The target was an SCP2 domain-containing protein from Pseudonocardia.

Target sequence: MSGIPYLTQEWLDMSTAVMEPMPPCPGATFVMQCVMTQAPGGGDVVFHRVFDDGRLLRSVLAAHEAPDVVLWSTYDDSILHLTGGLPEKEAFRSGRIRPEGDVALLRTLTPLSRSAEYLAAVDEIARRTDFSAPSQHA

Starting minibinder sequence: GFFGNFLDTLLLVQMLREAERMASDPEVSDEDLLALVREARRFAAEYLDFWEAQGDPNAREISQDFIRDFEEALAARRRFRRRRRR

Predicted structure:
Amino acid sequence: MSGIPYLTQEWLDMSTAVMEPMPPCPGATFVMQCVMTQAPGGGDVVFHRVFDDGRLLRSVLAAHEAPDVVLWSTYDDSILHLTGGLPEKEAFRSGRIRPEGDVALLRTLTPLSRSAEYLAAVDEIARRTDFSAPSQHA
Amino acid sequence: GFFGNFLDTLLLVQMLREAERMASDPEVSDEDLLALVREARRFAAEYLDFWEAQGDPNAREISQDFIRDFEEALAARRRFRRRRRR
């Protein structure tokens, strides 16, 4: 099975579909924006995810006009995160990955993020991802 | 790599940054700082129990490292209090 190019709208749609059957997580209602800096070809990749009681309603390759939380990361660190190579404590402490806004809202996802369903979904997303750099105009 | 511990780690670091801020804040009571550190130690213990059971070989070291940092925040508070003398 060939992979879906990372951080494309197709990839975001796949990640949303894989996450759709997750059980509800009451109170986890917010918009999270992710900004991946230093992407291939230069510049930033910006997307957002909309959560409603832990359900991932949509993931859109665009900035949201009023996100509740913004997570900043380099593009390369975002790959390490998904593939398990990221030294998270050091990344957060140094500011290499940094949350902004109402970060306490992310705590509402803790029961979901520890669930077997979620962990399996994340593994499935990673397995379906092609991390090869796209062309300059991809 | 387990995406789930990313969120736990983010939350522990946020608690640590707050503990570090509180340690040098004259408007914060010692009891409020101790309460945060107590909560954070419970969270770090939950982190260890859960992620070690999931097979994360680094869970124990990461948990102990967080606990050391929280204890350092308490030590910093004691130094701050001695310098101010009330």
């Amino acid at each position: 099975m060939s992979g879906i190019p990372y951080l494309t709208q197709e990839w975001l749609d796949m990640s949303t579909a894989v996450m759709e059957p997750m059980p509800p997580c009451p109170g986890a209602t917010f918009v999270m924006q992710c900004v991946m800096t230093q992407a291939p070809g230069g510049g930033d990749v910006v997307f957002h995810r909309v959560f409603d009681d832990g359900r991932l309603l949509r993931s859109v390759l665009a900035a949201h006009e009023a996100p509740d939380v913004v997570l900043w990361s380099t593009y390369d660190d975002s790959i390490l995160h998904l593939t398990g190579g990221l030294p998270e404590k050091e990344a957060f402490r140094s500011g290499r990955i940094r949350p902004e806004g109402d970060v306490a809202l992310l705590r509402t996802l803790t029961p979901l993020s520890r669930s077997a369903e979620y962990l399996a979904a994340v593994d499935e997303i990673a397995r379906r991802t092609d991390f090869s750099a796209p062309s300059q105009h991809a | 790599g387990f995406f789930g511990n990313f969120l736990d780690t983010l939350l522990l670091v946020q608690m640590l940054r707050e503990a570090e801020r509180m340690a040098s804040d004259p408007e914060v009571s010692d009891e409020d700082l101790l309460a945060l550190v107590r909560e954070a130690r419970r969270f770090a213990a939950e982190y260890l129990d859960f992620w070690e059971a999931q097979g994360d070989p680094n869970a124990r070291e990461i948990s102990q490292d967080f606990i050391r940092d929280f204890e350092e925040a308490l030590a910093a508070r004691r130094r701050f209090r001695r310098r101010r003398r009330r």

All structures and effects on binding described here were predicted by computation, not measured.

## Variant 1: position 13

Changing V to I at position 13 was likely a wash for predicted binding. In the binder's first helix, V13 lay against the target's K89, F92 and R93, and isoleucine reached the same residues. Both side chains are nonpolar and branched near the backbone, so the extra carbon apparently added little. The starting design was kept.

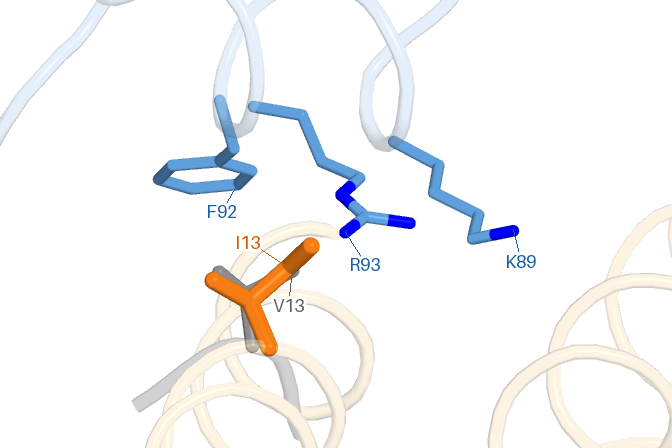
V to I at binder position 13 beside target K89, F92 and R93, with the old side chain gray, the new one orange and target residues blue. In every panel, a dashed line is a polar contact in that particular model; some don't hold up in repeat predictions, and the text doesn't count them.

## Variant 2: position 10

Changing L to A at position 10 presumably left the binder inferior to the best design so far in predicted binding. From the first helix, L10 had reached a hydrophobic patch formed by the target's F92, P99 and L106. Alanine touched only F92, suggesting that its methyl group was too short to cover the patch. Leucine stayed.

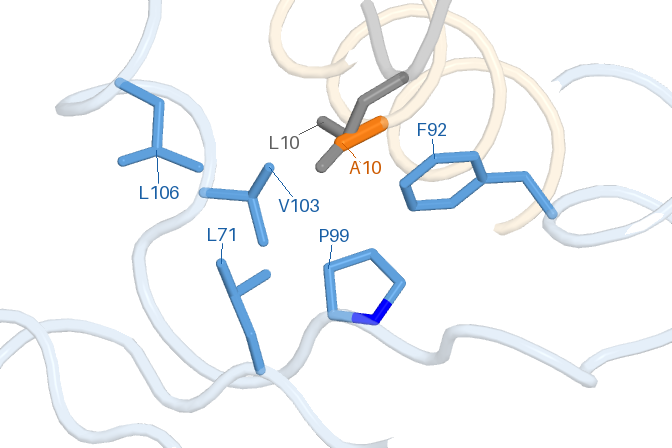
L to A at binder position 10, with target L71, F92, P99, V103 and L106.

## Variant 3: position 17

Changing R to N at position 17 was beneficial for predicted binding. R17, farther along the first helix, had hydrogen-bonded to the backbone of the target's F92 and R93, and asparagine kept a hydrogen bond to R93. A short, neutral amide may suit the neighborhood of a target arginine better than another positive charge does.

Elsewhere, binder L10 gained contact with target V103, and binder Q14 formed a hydrogen bond to target R107, while binder E39 and F43 lost their hold on that arginine. This became the best design so far.

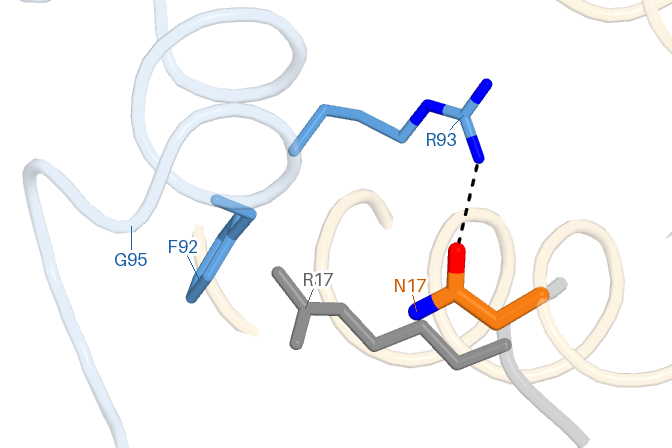
R to N at binder position 17, with target F92, R93 and G95.

## Variant 4: positions 8 and 10

With D to L at position 8 and L to F at position 10, the complex was predicted to form far less readily. Binder D8, in the first helix, had made a salt bridge with target R114. Leucine could rest against that arginine but could not pair with its charge. F10 retained the target's F92, P99 and V103 and added L106, but the binder shifted on the target, and binder Q14 lost its hydrogen bond to target R107. Lost charge pairing and added bulk could both have contributed. Neither change was kept.

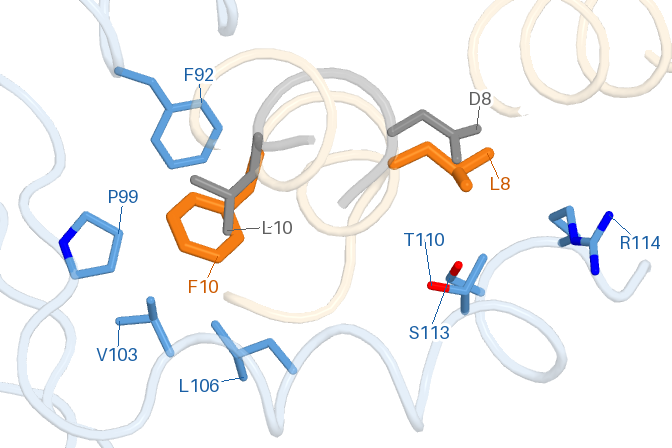
D to L at binder position 8 and L to F at position 10, with target residues including F92, P99, V103, L106 and R114.

## Variant 5: positions 2 and 13

The binder bearing F to Y at position 2 and V to T at position 13 was modelled to engage the target less tightly than the best design so far. In the binder's N-terminal loop, F2 had made a backbone hydrogen bond to target H81, whereas tyrosine found no lasting contact. T13 stayed beside the target's F92 and R93 but lost K89. Threonine resembles valine in shape, yet its hydroxyl may be less suited to a nonpolar contact. The two effects could not be separated, and both changes were dropped.

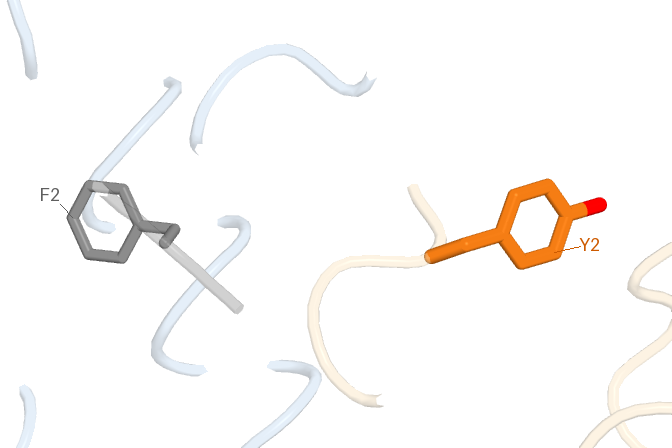
F to Y at binder position 2, with the old binder laid onto the new pose and no target residue near enough to draw.

## Variant 6: positions 10 and 54

The variant with L to F at position 10 and Q to R at position 54 looked, in the prediction, like a worse binder than the best design so far. In the binder's second helix, arginine lay against target L119 just as glutamine had, with no new charge partner. F10 again added target L106 to its neighbors, while the hydrogen bond from binder Q14 to target R107 disappeared. The ring may have disturbed the fit of the first helix, although this pair alone could not show that. Neither change was retained.

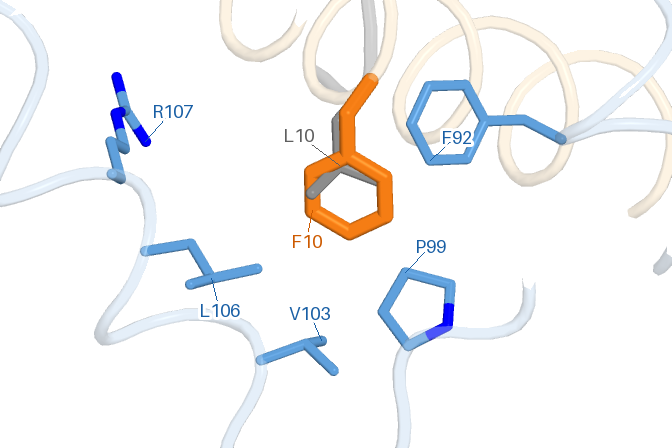
L to F at binder position 10, with target F92, P99, V103, L106 and R107.

## Variant 7: positions 8 and 20

Combining D to S at position 8 with E to Y at position 20 was likely a large setback for predicted binding. These acids in the binder's first helix had formed salt bridges, D8 with target R114 and E20 with target R93. Serine and tyrosine can make hydrogen bonds, but neither supplies the negative charge. The binder could no longer be placed reliably, so there were no new contacts to interpret. Charge pairing probably mattered, though the share of each acid was unknown. Both acids stayed.

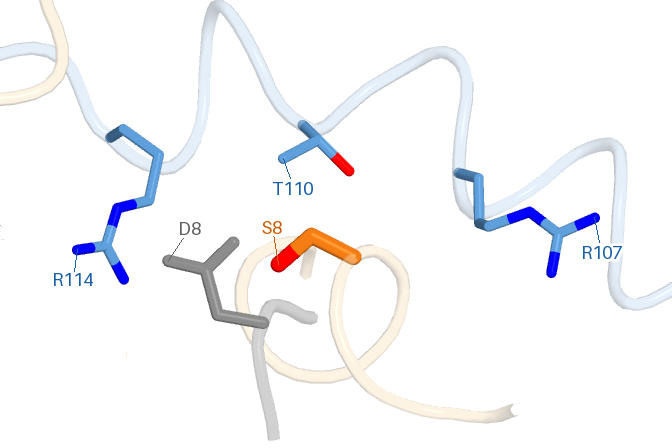
D to S at binder position 8, with target R107, T110 and R114.

## Variant 8: position 6

Changing F to V at position 6 presumably made the binder inferior to the best design so far in predicted affinity. Near the start of the first helix, F6 had nestled among the target's L71, H81, E88, F92 and I97. Valine lost L71 and I97, which suggests that a large side chain was needed to reach these hydrophobic residues. Binder L10 and Q14 also lost their respective contacts with target V103 and R107. Phenylalanine was retained.

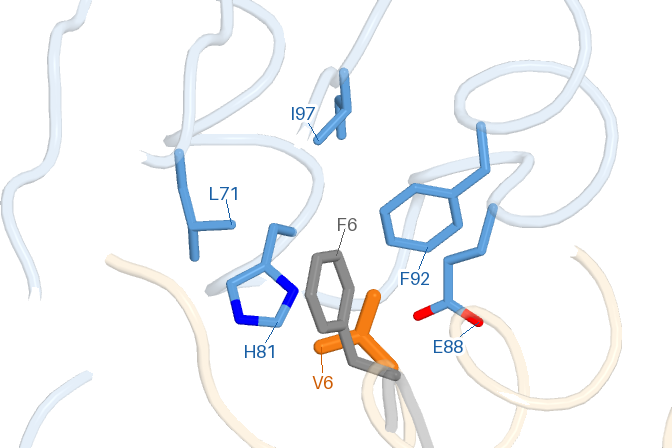
F to V at binder position 6, with target L71, H81, E88, F92 and I97.

## Variant 9: position 2

Changing F to T at position 2 was inconsequential for predicted binding. The backbone hydrogen bond from this binder loop residue to target H81 gave way to a glancing contact with target G84. Neither that bond nor the aromatic ring seemed essential in this design. With nothing gained, F2 remained.

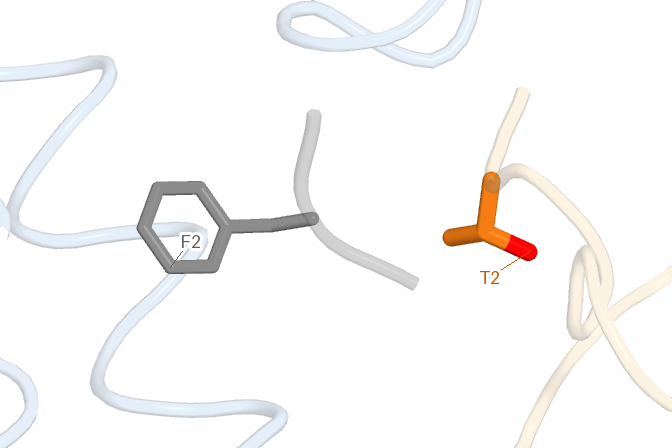
F to T at binder position 2, with the old binder laid onto the new pose and no target residue within drawing range.

## Variant 10: position 10

After a change of L to R at position 10, the complex was expected to form far less readily. Binder L10 had sat against the target's F92, P99 and V103, and with arginine no dependable binding arrangement emerged. Burying a charge among nonpolar groups is costly, and the target's nearby R107 may have added repulsion. The change was discarded.

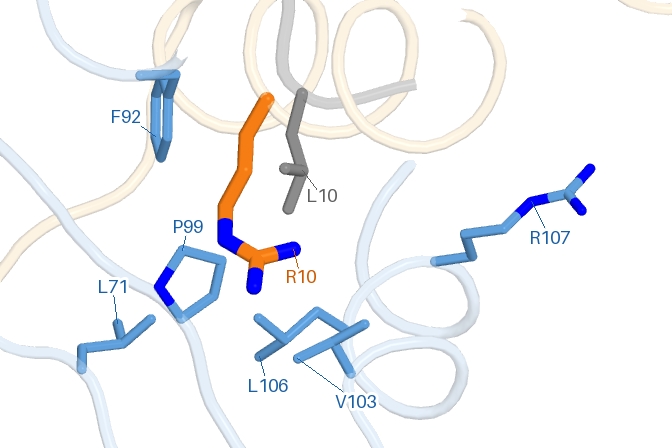
L to R at binder position 10, with target L71, F92, P99, V103, L106 and R107.

## Variant 11: position 10

The binder bearing only L to F at position 10 was predicted to engage the target less tightly than the best design so far. Phenylalanine kept the target's F92, P99 and V103 and reached L106, but binder Q14 again lost its hydrogen bond to target R107. This change was therefore enough to cause a decline without either earlier partner.

Taken with alanine and arginine, the result suggested that this site preferred a nonpolar side chain of leucine's size and shape. Touching more of the target did not ensure a better fit, and L10 stayed.

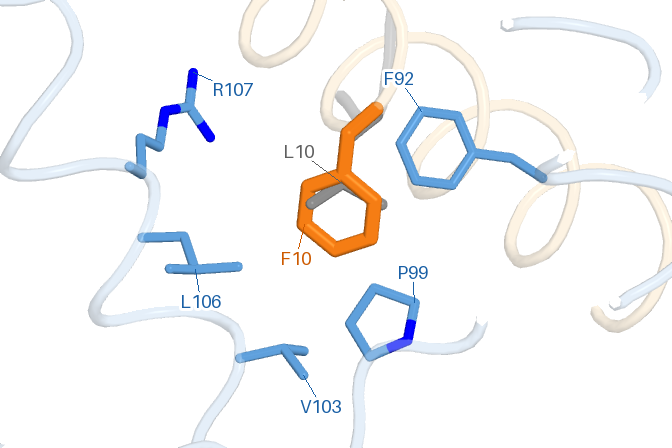
L to F alone at binder position 10, with target F92, P99, V103, L106 and R107.

## Variant 12: position 66

The variant with F to D at position 66 looked like a far worse binder in the prediction. F66, in the binder's third helix, had rested against target K89. Aspartate formed a salt bridge with that lysine, but binder D65 lost a backbone hydrogen bond to it, and binder L10 and Q14 lost contact with target V103 and R107, respectively.

New salt bridges from binder E39 and E46 to target R107 and R114 did not rescue the variant. The ring may have shielded the lysine's hydrocarbon stem or supported the binder's own helices, roles that a small acid would fill poorly. F66 was kept.

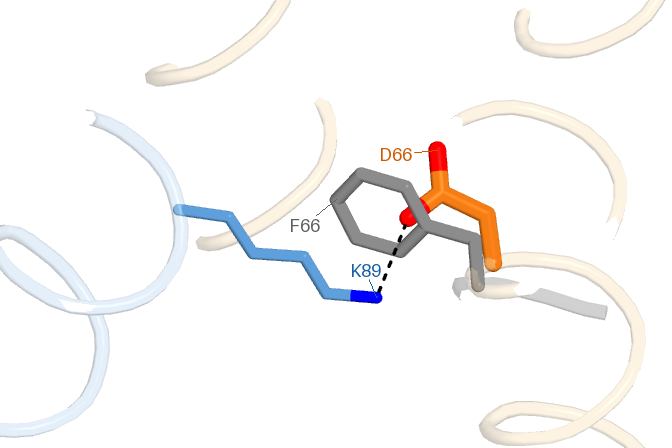
F to D at binder position 66, with target K89.

## Variant 13: positions 3 and 9

Changing F to P at position 3 together with T to I at position 9 was likely an improvement in predicted binding. Binder F3 had only grazed the target's H81 and Y118, whereas proline settled against H81. In the first helix, I9 met the same target residues as threonine had: E88, K89 and F92. Binder F2 and G4 gained backbone hydrogen bonds to target Y118 and S113, respectively, and binder L7 reached target R107.

Proline restricts the backbone and may have organized the loop. Isoleucine favors a helix more than threonine does and offers more nonpolar surface. Either or both could have produced the gain, and the pair was carried forward in the new best design so far.

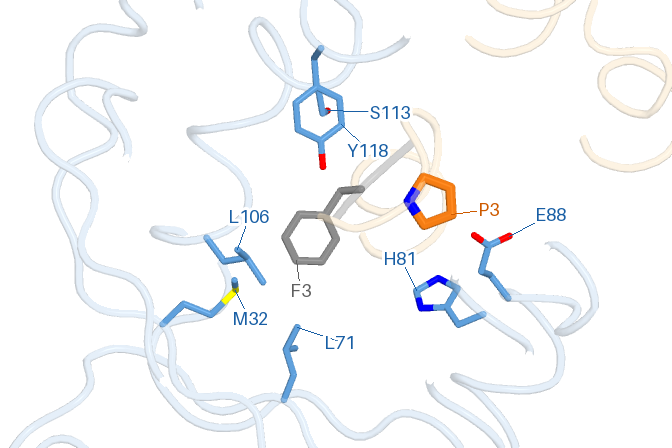
F to P at binder position 3, with target residues including H81, S113 and Y118.

## Variant 14: position 50

Changing F to H at position 50 presumably left predicted binding on par with the best design so far. In the binder's second helix, histidine preserved phenylalanine's contact with target R114 and added a hydrogen bond to its backbone. Meanwhile, binder G4 lost its bond to target S113, so gain and loss may have cancelled. The change was not adopted.

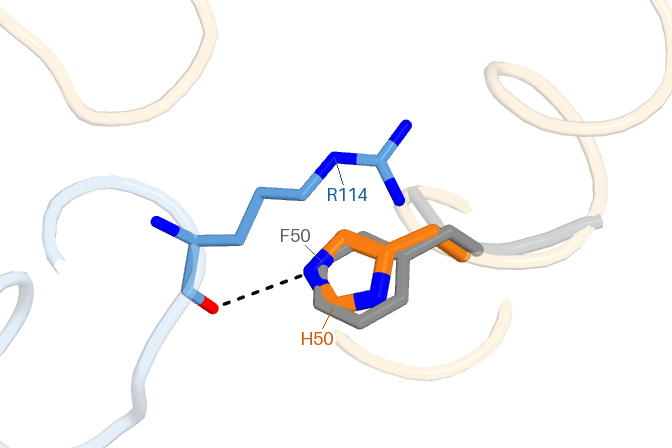
F to H at binder position 50, with target R114.

## Variant 15: position 1

Changing G to S at position 1 was inconsequential for computed binding. At the binder's very tip, glycine had brushed the target's R49, L82 and Y118. Serine also came near M19, V122 and I125, but all these contacts were faint, probably too loose for a small polar side chain to matter. Glycine remained.

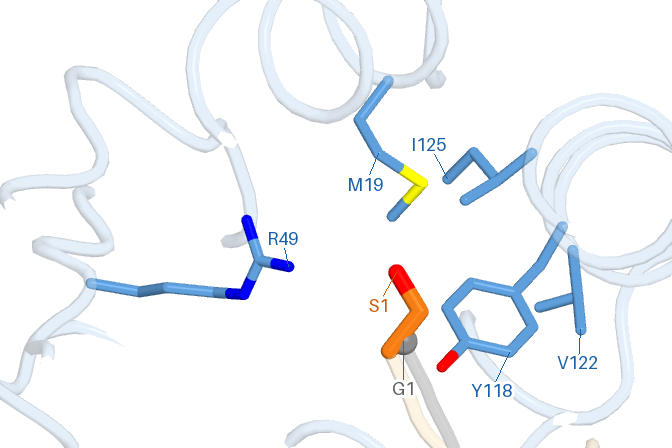
G to S at binder position 1, with target M19, R49, Y118, V122 and I125.

## Variant 16: positions 15 and 50

With M to Q at position 15 and F to H at position 50, the complex was predicted to form about as readily as before. Neither methionine nor glutamine at this spot in the binder's first helix had a persistent target partner. H50 repeated its earlier trade, gaining a hydrogen bond to the backbone of target R114 while binder G4 lost its bond to target S113. The glutamine thus seemed to add nothing, and neither change was kept.

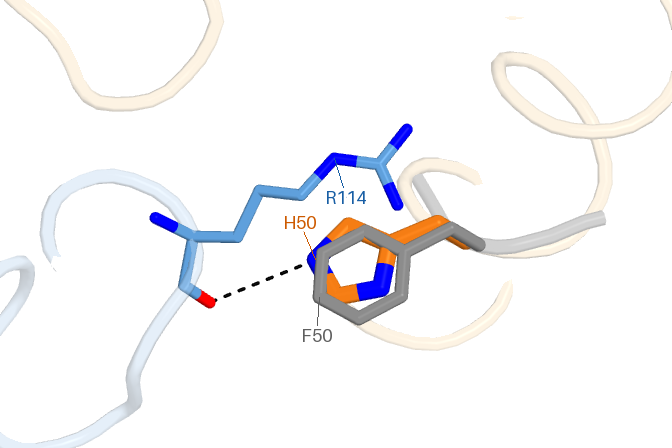
F to H at binder position 50 in the paired variant, with target R114.

## Variant 17: positions 2 and 14

The binder bearing F to N at position 2 and Q to V at position 14 was modelled to engage the target about as tightly as the best design so far. Binder F2 had lain against the target's M32, L106 and Y118, with a backbone hydrogen bond to Y118. Asparagine merely skimmed target E88 and L119. In the first helix, V14 exchanged glutamine's hydrogen bond to target R107 for a nonpolar contact with target V103.

The loop found other partners, with binder G1 hydrogen-bonding to the backbone of target L86 and binder P3 moving from target H81 to V122. These new contacts may have offset the losses. Although the Q14 bond had vanished in several poorer variants, it was dispensable in this combination. Neither change was adopted.

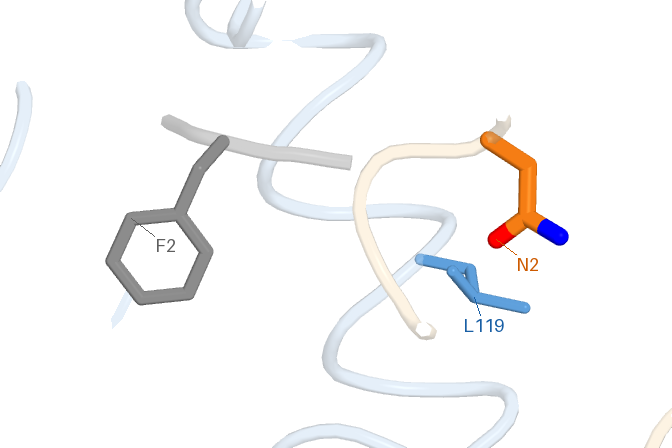
F to N at binder position 2, with the old binder laid onto the new pose and target L119 drawn.

## The final design

The best design overall was variant 13, carrying R to N at position 17, F to P at position 3 and T to I at position 9. It was predicted to bind far better than the starting design, with a confidently modelled interface.

Final sequence: GFPGNFLDILLLVQMLNEAERMASDPEVSDEDLLALVREARRFAAEYLDFWEAQGDPNAREISQDFIRDFEEALAARRRFRRRRRR

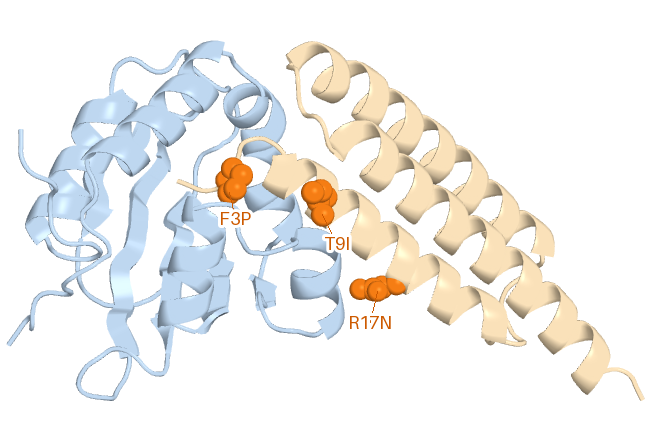
The whole final complex, with the target pale blue, the binder pale orange and side chains that differ from the start as orange spheres.

## What the target wants

The predictions favored a first helix presenting well-fitted hydrophobic side chains around the target's F92. Binder position 6 needed the reach of phenylalanine to meet target L71 and I97. Position 10 preferred leucine to smaller, bulkier or charged replacements, and position 13 accepted valine or isoleucine. Proline at position 3 and isoleucine at position 9 were favored as a pair.

Around this core, the predictions favored acidic or neutral polar partners for the target's basic residues. Asparagine was preferred to arginine at binder position 17, beside target R93. Binder D8 and E20 paired with target R114 and R93, and the variants that removed D8 or both acids fared far worse, although neither acid was changed alone. Target K89 was met by binder D65 and D69 along with the ring of F66. Binder positions 1, 2, 14, 15 and 50 tolerated some changes without a predicted gain.

The changes to avoid, according to the predictions, were shrinking the side chains at binder positions 6 and 10, putting extra bulk or a positive charge at position 10, stripping the acids from the first helix, and trading the ring at position 66 for an acid, even one that formed a salt bridge.